# Nanobody edits against a Pseudomonas short-chain dehydrogenase

Target, a Pseudomonas short-chain dehydrogenase or one domain of it: MVPNLDSETLLANASQDLASVQALTVHLAFEVDGSHRDVALGICRILEGVQLMVDRMLDLYEVPEPE

Starting nanobody, numbered sequentially along the chain: QVQLVESGGGPVEAGGSLRLSCAASGRTVVYLLTAWFRQAPGKEREFLSVLKITGRLLSIADSVKGRFTMSRDPAKITVYLQMNGLKPEDTAVYYCAAARSSSRYSASSEEAYDDWGQGTQVTVSS

In silico complex, binder last:
């Protein structure tokens, strides 16, 4: 953890990493068949849930708007 | 070295549609915010829209509301500007801009953004 990173920046990085892992896992699902494909797709569903949680937390942070 | 690259511009007839794309080339950089601006000939650069990395639309200019929409791909690599119902006054160079973190500047302000693309020309003919 870099001492000068804030929570919003850490969450943004986590959000990107989760999106990347999901893309990799989808690719794996296309490379395998049968029960291995079912496992890969199950992993994708778990990752989607985690993505939603991280993005929801990130959306709690406000961005300055013009008044 | 990071370079934002816009694509999808070109000539289009009035009433038509275009979809612009913005993606980083080179090293991967995580952007919290990605925005579109445009600059018509002889005018100042105008803010259009800004999207948070989560896919949340934070703001869109009244001049294009209802005609333009902003989105991104599920892998969070590419950000899009869908332009419908194009008019000759939409003729401009369209710029993508992105910020790695929040700043004290308004998200509609050019100073909020760390990296900019070179722009892509959109020309709407009647």
């Amino acid at each position: 953890m870099v001492p000068n990173l804030d929570s919003e920046t850490l969450l943004a990085n986590a959000s990107q990493d989760l999106a990347s892992v999901q893309a990799l896992t989808v690719h794996l699902a296309f490379e395998v068949d049968g029960s291995h494909r079912d496992v890969a797709l199950g992993i994708c569903r778990i990752l989607e849930g985690v993505q939603l949680m991280v993005d929801r937390m990130l959306d709690l942070y406000e961005v300055p708007e013009p008044e | 070295q990071v370079q934002l690259v816009e694509s999808g511009g070109g000539p289009v007839e009035a009433g038509g549609s275009l979809r612009l794309s913005c993606a980083a080339s080179g090293r991967t950089v995580v952007y919290l915010l990605t925005a579109w601006f445009r600059q018509a000939p002889g005018k100042e650069r105008e803010f259009l829209s800004v999207l948070k990395i989560t896919g949340r639309l934070l703001s869109i200019a009244d001049s294009v509301k209802g005609r333009f929409t902003m989105s991104r791909d599920p892998a969070k690599i590419t950000v899009y500007l869908q332009m419908n119902g194009l008019k000759p006054e939409d003729t401009a160079v369209y710029y993508c801009a992105a910020a790695r973190s929040s700043s004290r500047y308004s998200a509609s302000s050019e100073e909020a953004y760390d990296d900019w693309g070179q722009g892509t020309q959109v020309t709407v003919s009647s």

Every structure and binding effect here is computed, not measured.

## CDR contacts with the target's helices and tail

The first mutant is R56Y+S108K. In CDR2, R56 rests against target D59 and hydrogen-bonds to its backbone, while S108 in CDR3 lies against target P66. The sequence containing these edits is predicted to bind far more loosely, so the starting design remains the incumbent. The mutant cannot be placed reliably. Losing a positive charge beside D59 may hurt, but either edit could be responsible.

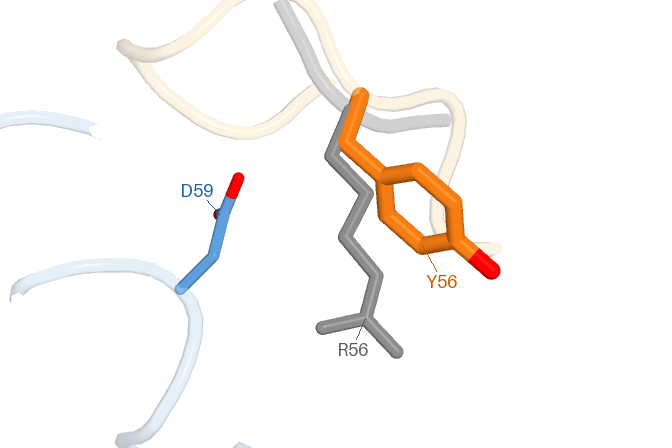
R56Y near target D59, overlaid on the incumbent's pose, with the old side chain gray, the new one orange and target residues blue. Dashes in these pictures mark polar contacts in a single prediction; a bond that most other predictions lack is treated as absent in the text.

V30R changes a CDR1 valine that sits against target A12, N13 and Q16. Looking at this edit, the predicted binding verdict is strongly unfavorable. No dependable pose emerges, and a long, charged arginine probably fits poorly where a compact side chain meets the helix.

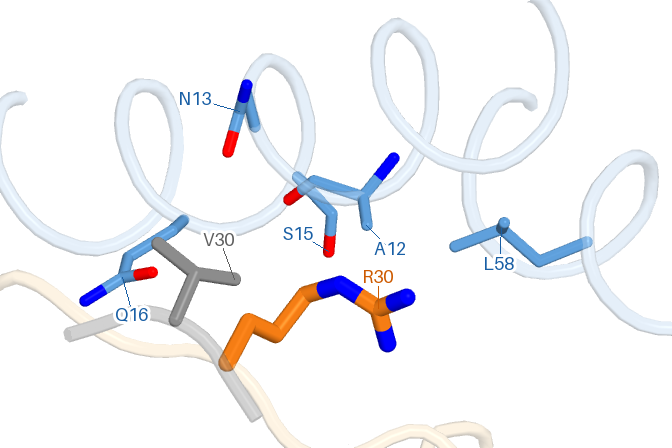
V30R beside target A12, N13, S15, Q16 and L58.

L33F+S108E alters the CDR1 leucine that touches target V63, along with the serine beside target P66. So here's the deal with this variant: it is predicted to bind much worse. Its position on the target is uncertain. Phenylalanine may crowd V63, and glutamate adds negative charge near an acidic tail, but the effects cannot be separated.

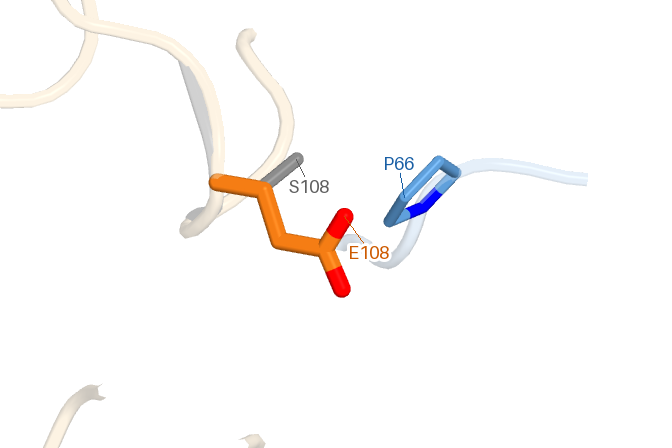
S108E near target P66, overlaid on the incumbent's pose.

L32Y+S102G changes the residues meeting target E8: L32 in CDR1 leans on it, and S102 in CDR3 hydrogen-bonds to it. Applied to this binder, the pair yields a far looser predicted binder. With no trustworthy pose, the bulky ring and the missing hydroxyl both remain suspects.

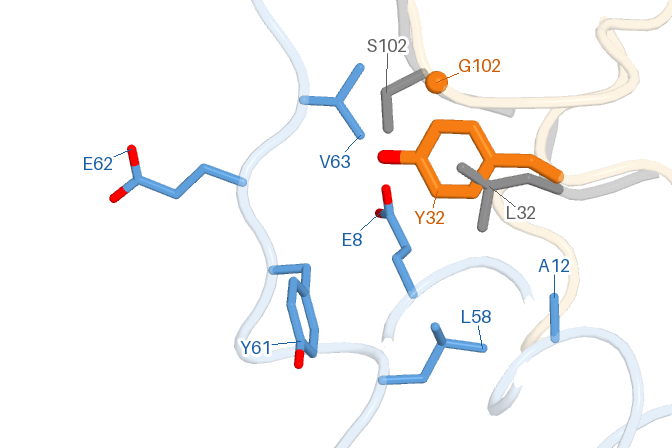
L32Y and S102G overlaid on the incumbent's pose, with target E8, A12, L58 and Y61 to V63.

V30L returns to the valine against target A12, N13 and Q16. The sequence containing it is expected to bind much more loosely. Its placement is unresolved. Since leucine fares badly without carrying arginine's charge, the likely requirement is valine's small, beta-branched shape.

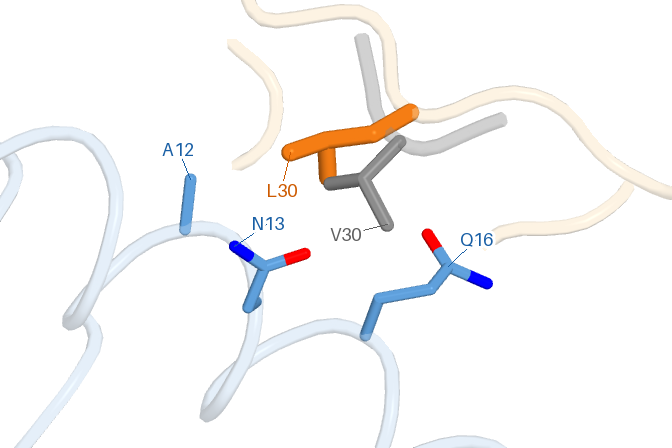
V30L beside target A12, N13 and Q16.

S101F+S108T edits CDR3, where S101 grazes target T9 and S108 contacts target P66. The computed verdict is strongly unfavorable, and no clear binding geometry results. Both replacements add bulk, which this loop may not accommodate, though neither is tested alone.

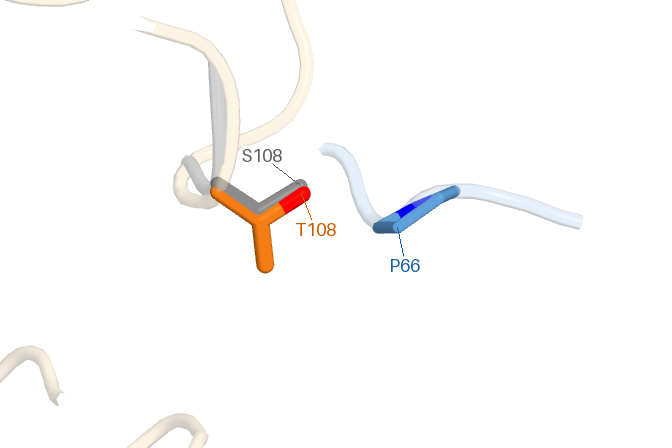
S108T near target P66, overlaid on the incumbent's pose.

## CDR2 and the surface around target L58

I53L+T54P changes neighbors in CDR2. I53 only brushes target A12, S15, Q16 and L58, whereas T54 nestles against target D55, L58 and D59 and hydrogen-bonds to D59. This variant is predicted to bind far worse. The model offers no firm pose. Proline lacks threonine's hydroxyl and restricts the backbone, a plausible cause, although the leucine may contribute.

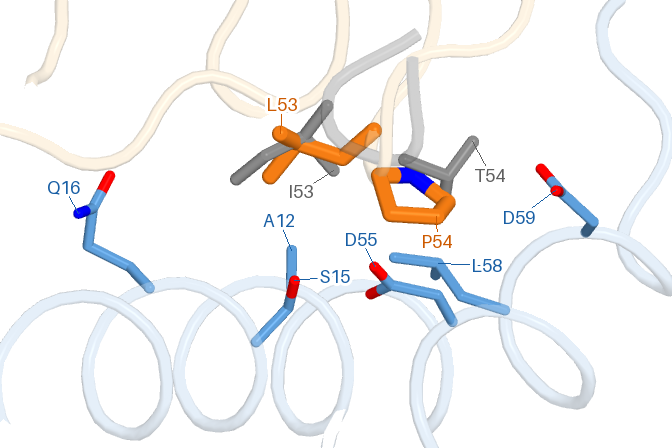
T54P and I53L overlaid on the incumbent's pose, with target A12, S15, Q16, D55, L58 and D59.

Next comes K52R+L58K, both in CDR2. K52 contacts target L58 and hydrogen-bonds to the backbone of target L58 and Y61, and the binder's own L58 lies against target V63. The edits yield a much looser binder in the prediction, without a reliable placement. Arginine may not reproduce lysine's hydrogen-bond geometry, and the new lysine may be a poor partner for nonpolar V63.

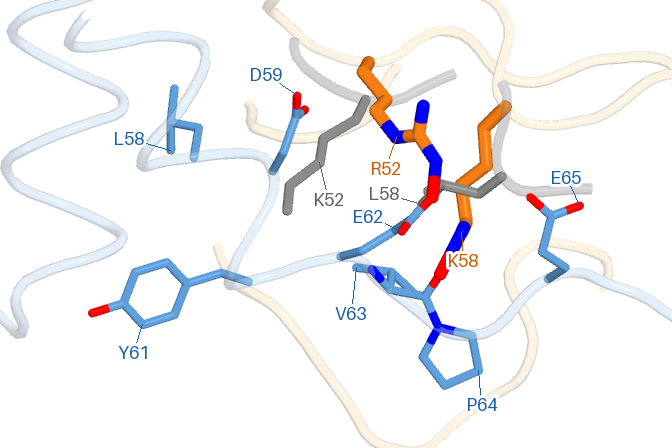
K52R and L58K beside target L58, D59 and Y61 to E65.

I53H+S102D replaces the isoleucine skimming the target around A12 and the serine bonded to target E8. The sequence containing them is predicted to bind far more loosely. Where it would sit is unclear. Aspartate could repel E8, and the histidine ring could be awkward in isoleucine's place.

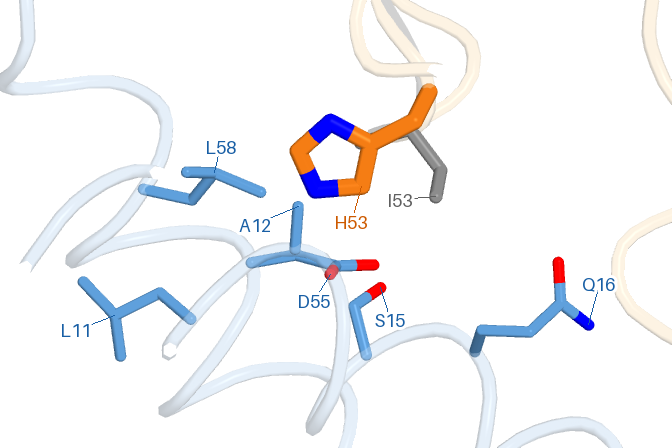
I53H overlaid on the incumbent's pose, with target L11, A12, S15, Q16, D55 and L58.

L32P+T54S alters the leucine on target E8 and the threonine on target D55, L58 and D59. The predicted verdict is unfavorable, though less severely than for the earlier mutants. The pose is still doubtful. Serine keeps a hydroxyl but gives up a methyl group that may help packing, while proline may distort CDR1.

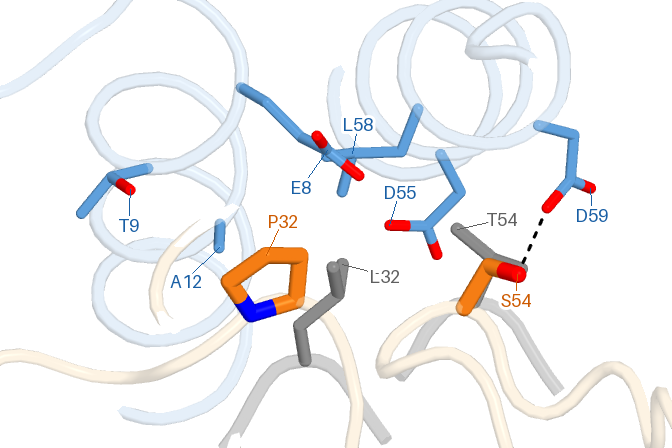
T54S and L32P with target E8, T9, A12, D55, L58 and D59.

L33V+I53Y shortens the side chain touching target V63 and enlarges the one lying lightly against target A12, S15, Q16 and L58. This variant binds much worse in the model and has no settled pose. Valine may fall short of V63, or tyrosine may need more room than the site offers.

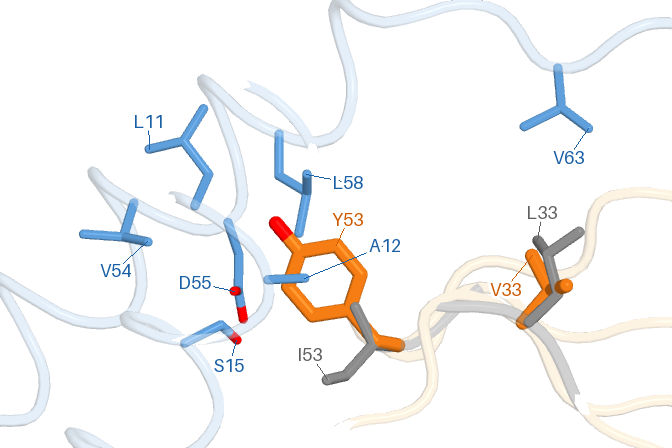
I53Y and L33V overlaid on the incumbent's pose, with target L11, A12, S15, V54, D55, L58 and V63.

I53P changes that lightly touching isoleucine alone. It yields a far looser predicted binder, with no credible placement. The original contacts seem too faint to explain this, so I53 may matter for the shape of CDR2, which proline could disturb.

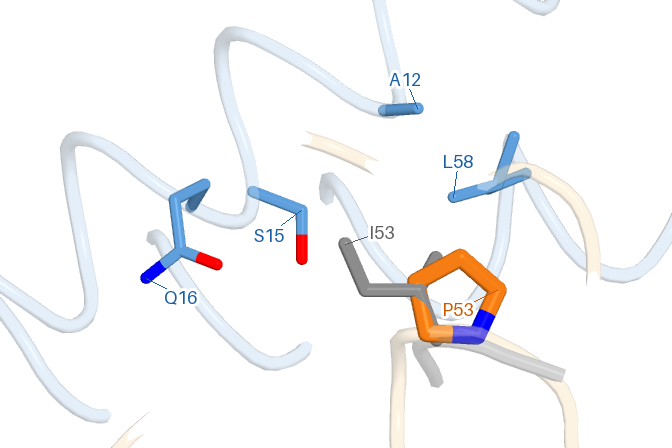
I53P beside target A12, S15, Q16 and L58.

L58A trims the binder leucine resting on target V63. The sequence containing it is predicted to bind more tightly and becomes the incumbent. A58 still touches V63. Binder K52 now also contacts V63 and hydrogen-bonds to the backbone of target D59, while R56 loses its bond to that backbone and L32 reaches target A12. A smaller side chain probably lets CDR2 settle closer, consistent with the poor showing of the mutant carrying a long lysine here.

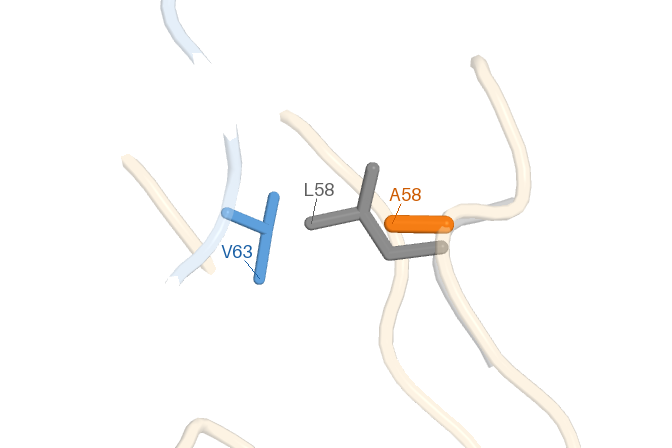
Binder L58A beside target V63.

## The A12 helix and the tail around P66

L32I+S108G is built on the L58A design, where L32 lies against target E8 and A12 and S108 only skims target P66. The predicted verdict is favorable, and both edits carry forward. I32 touches E8 and A12 only lightly, and G108 remains at the fringe of P66, but framework F47 and CDR2 S59 now press against that proline. Glycine may make room for the tail, which would fit the losses in mutants with lysine, glutamate or threonine at 108. Neither edit is isolated, however.

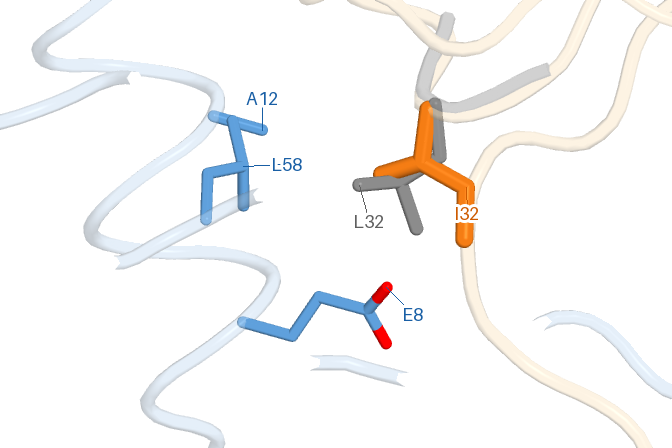
L32I beside target E8, A12 and L58.

I53F+R100Y changes I53, which now rests on target A12, and CDR3 R100, which grazes target T9. This variant is predicted to bind far worse, and the incumbent stands. F53 contacts target A12, S15 and L58, and the Y100 backbone hydrogen-bonds to T9. Meanwhile, framework A75 loses its backbone bond to target Q16, and K76 loses contact with target A19. The rings may lever the framework away from the helix, costing more than their new contacts return.

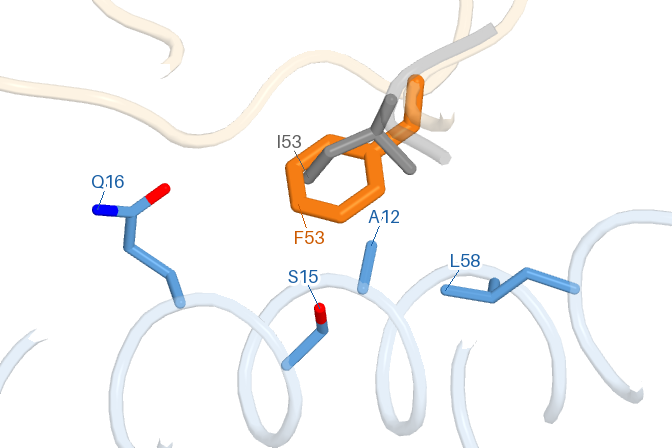
I53F beside target A12, S15, Q16 and L58.

S59H+S102G replaces the CDR2 serine touching target P66 and the CDR3 serine hydrogen-bonded to target E8. The pair yields a tighter predicted binder and is kept. H59 hydrogen-bonds to the backbone of target V63 and P64 and lies along V63, E65 and P66. Binder S106 and A107 gain bonds to the backbone of P66 and E65, respectively, and I32 settles against target A12, while G102 hardly touches E8. Histidine's reach along the tail is a plausible source of the gain, though it is not tested alone. The serine's bond to E8 appears dispensable here, which casts more suspicion on tyrosine in L32Y+S102G.

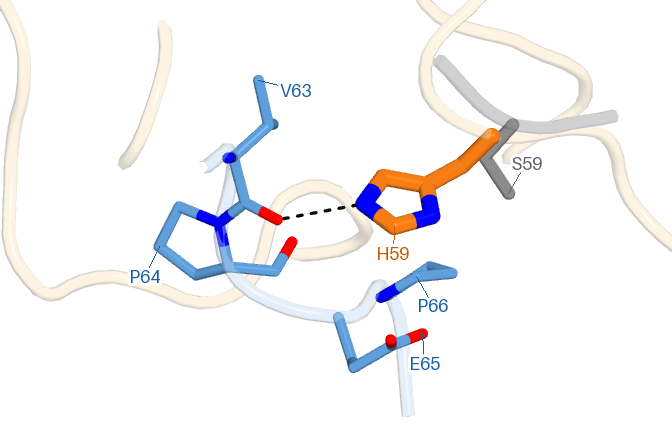
S59H beside target V63, P64, E65 and P66.

## The whole interface

The best design carries L32I+L58A+S59H+S102G+S108G. It is predicted to bind far better than the start, and its interface is modelled with confidence.

Final sequence: QVQLVESGGGPVEAGGSLRLSCAASGRTVVYILTAWFRQAPGKEREFLSVLKITGRLAHIADSVKGRFTMSRDPAKITVYLQMNGLKPEDTAVYYCAAARSGSRYSAGSEEAYDDWGQGTQVTVSS

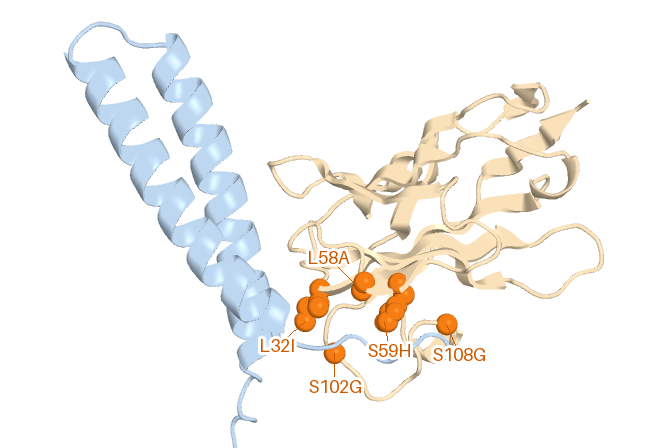
The final complex, with the target pale blue, the binder pale orange and side chains that differ from the start as orange spheres.

On the helix spanning target E8 to A19, the predictions favor compact, branched side chains: binder V30 against A12, N13 and Q16, and I32 and I53 against A12. The framework contributes too, with the A75 backbone bonding to target Q16, and K76 bonding to target S15 and forming a salt bridge with D55.

Around target D59, they favor positive charges and hydrogen-bond donors. Binder K52 and R56 form salt bridges with it, T54 hydrogen-bonds to it, and K52 also holds the backbone of target L58, D59 and Y61.

Along the tail, they favor nonpolar contact and bonds to the backbone. Binder L33 and a small A58 meet target V63, F47 meets P66, and H59, S106 and A107 hydrogen-bond along V63 to P66. Glycine is accepted at binder 102 and 108.

The predictions argue most directly against a longer side chain at binder 30 or proline at 53. Less certainly, because the evidence comes from paired edits, they discourage aromatic rings at 32, 33 and 53, anything larger than serine at 108, aspartate facing target E8, and replacing K52, T54 or R56.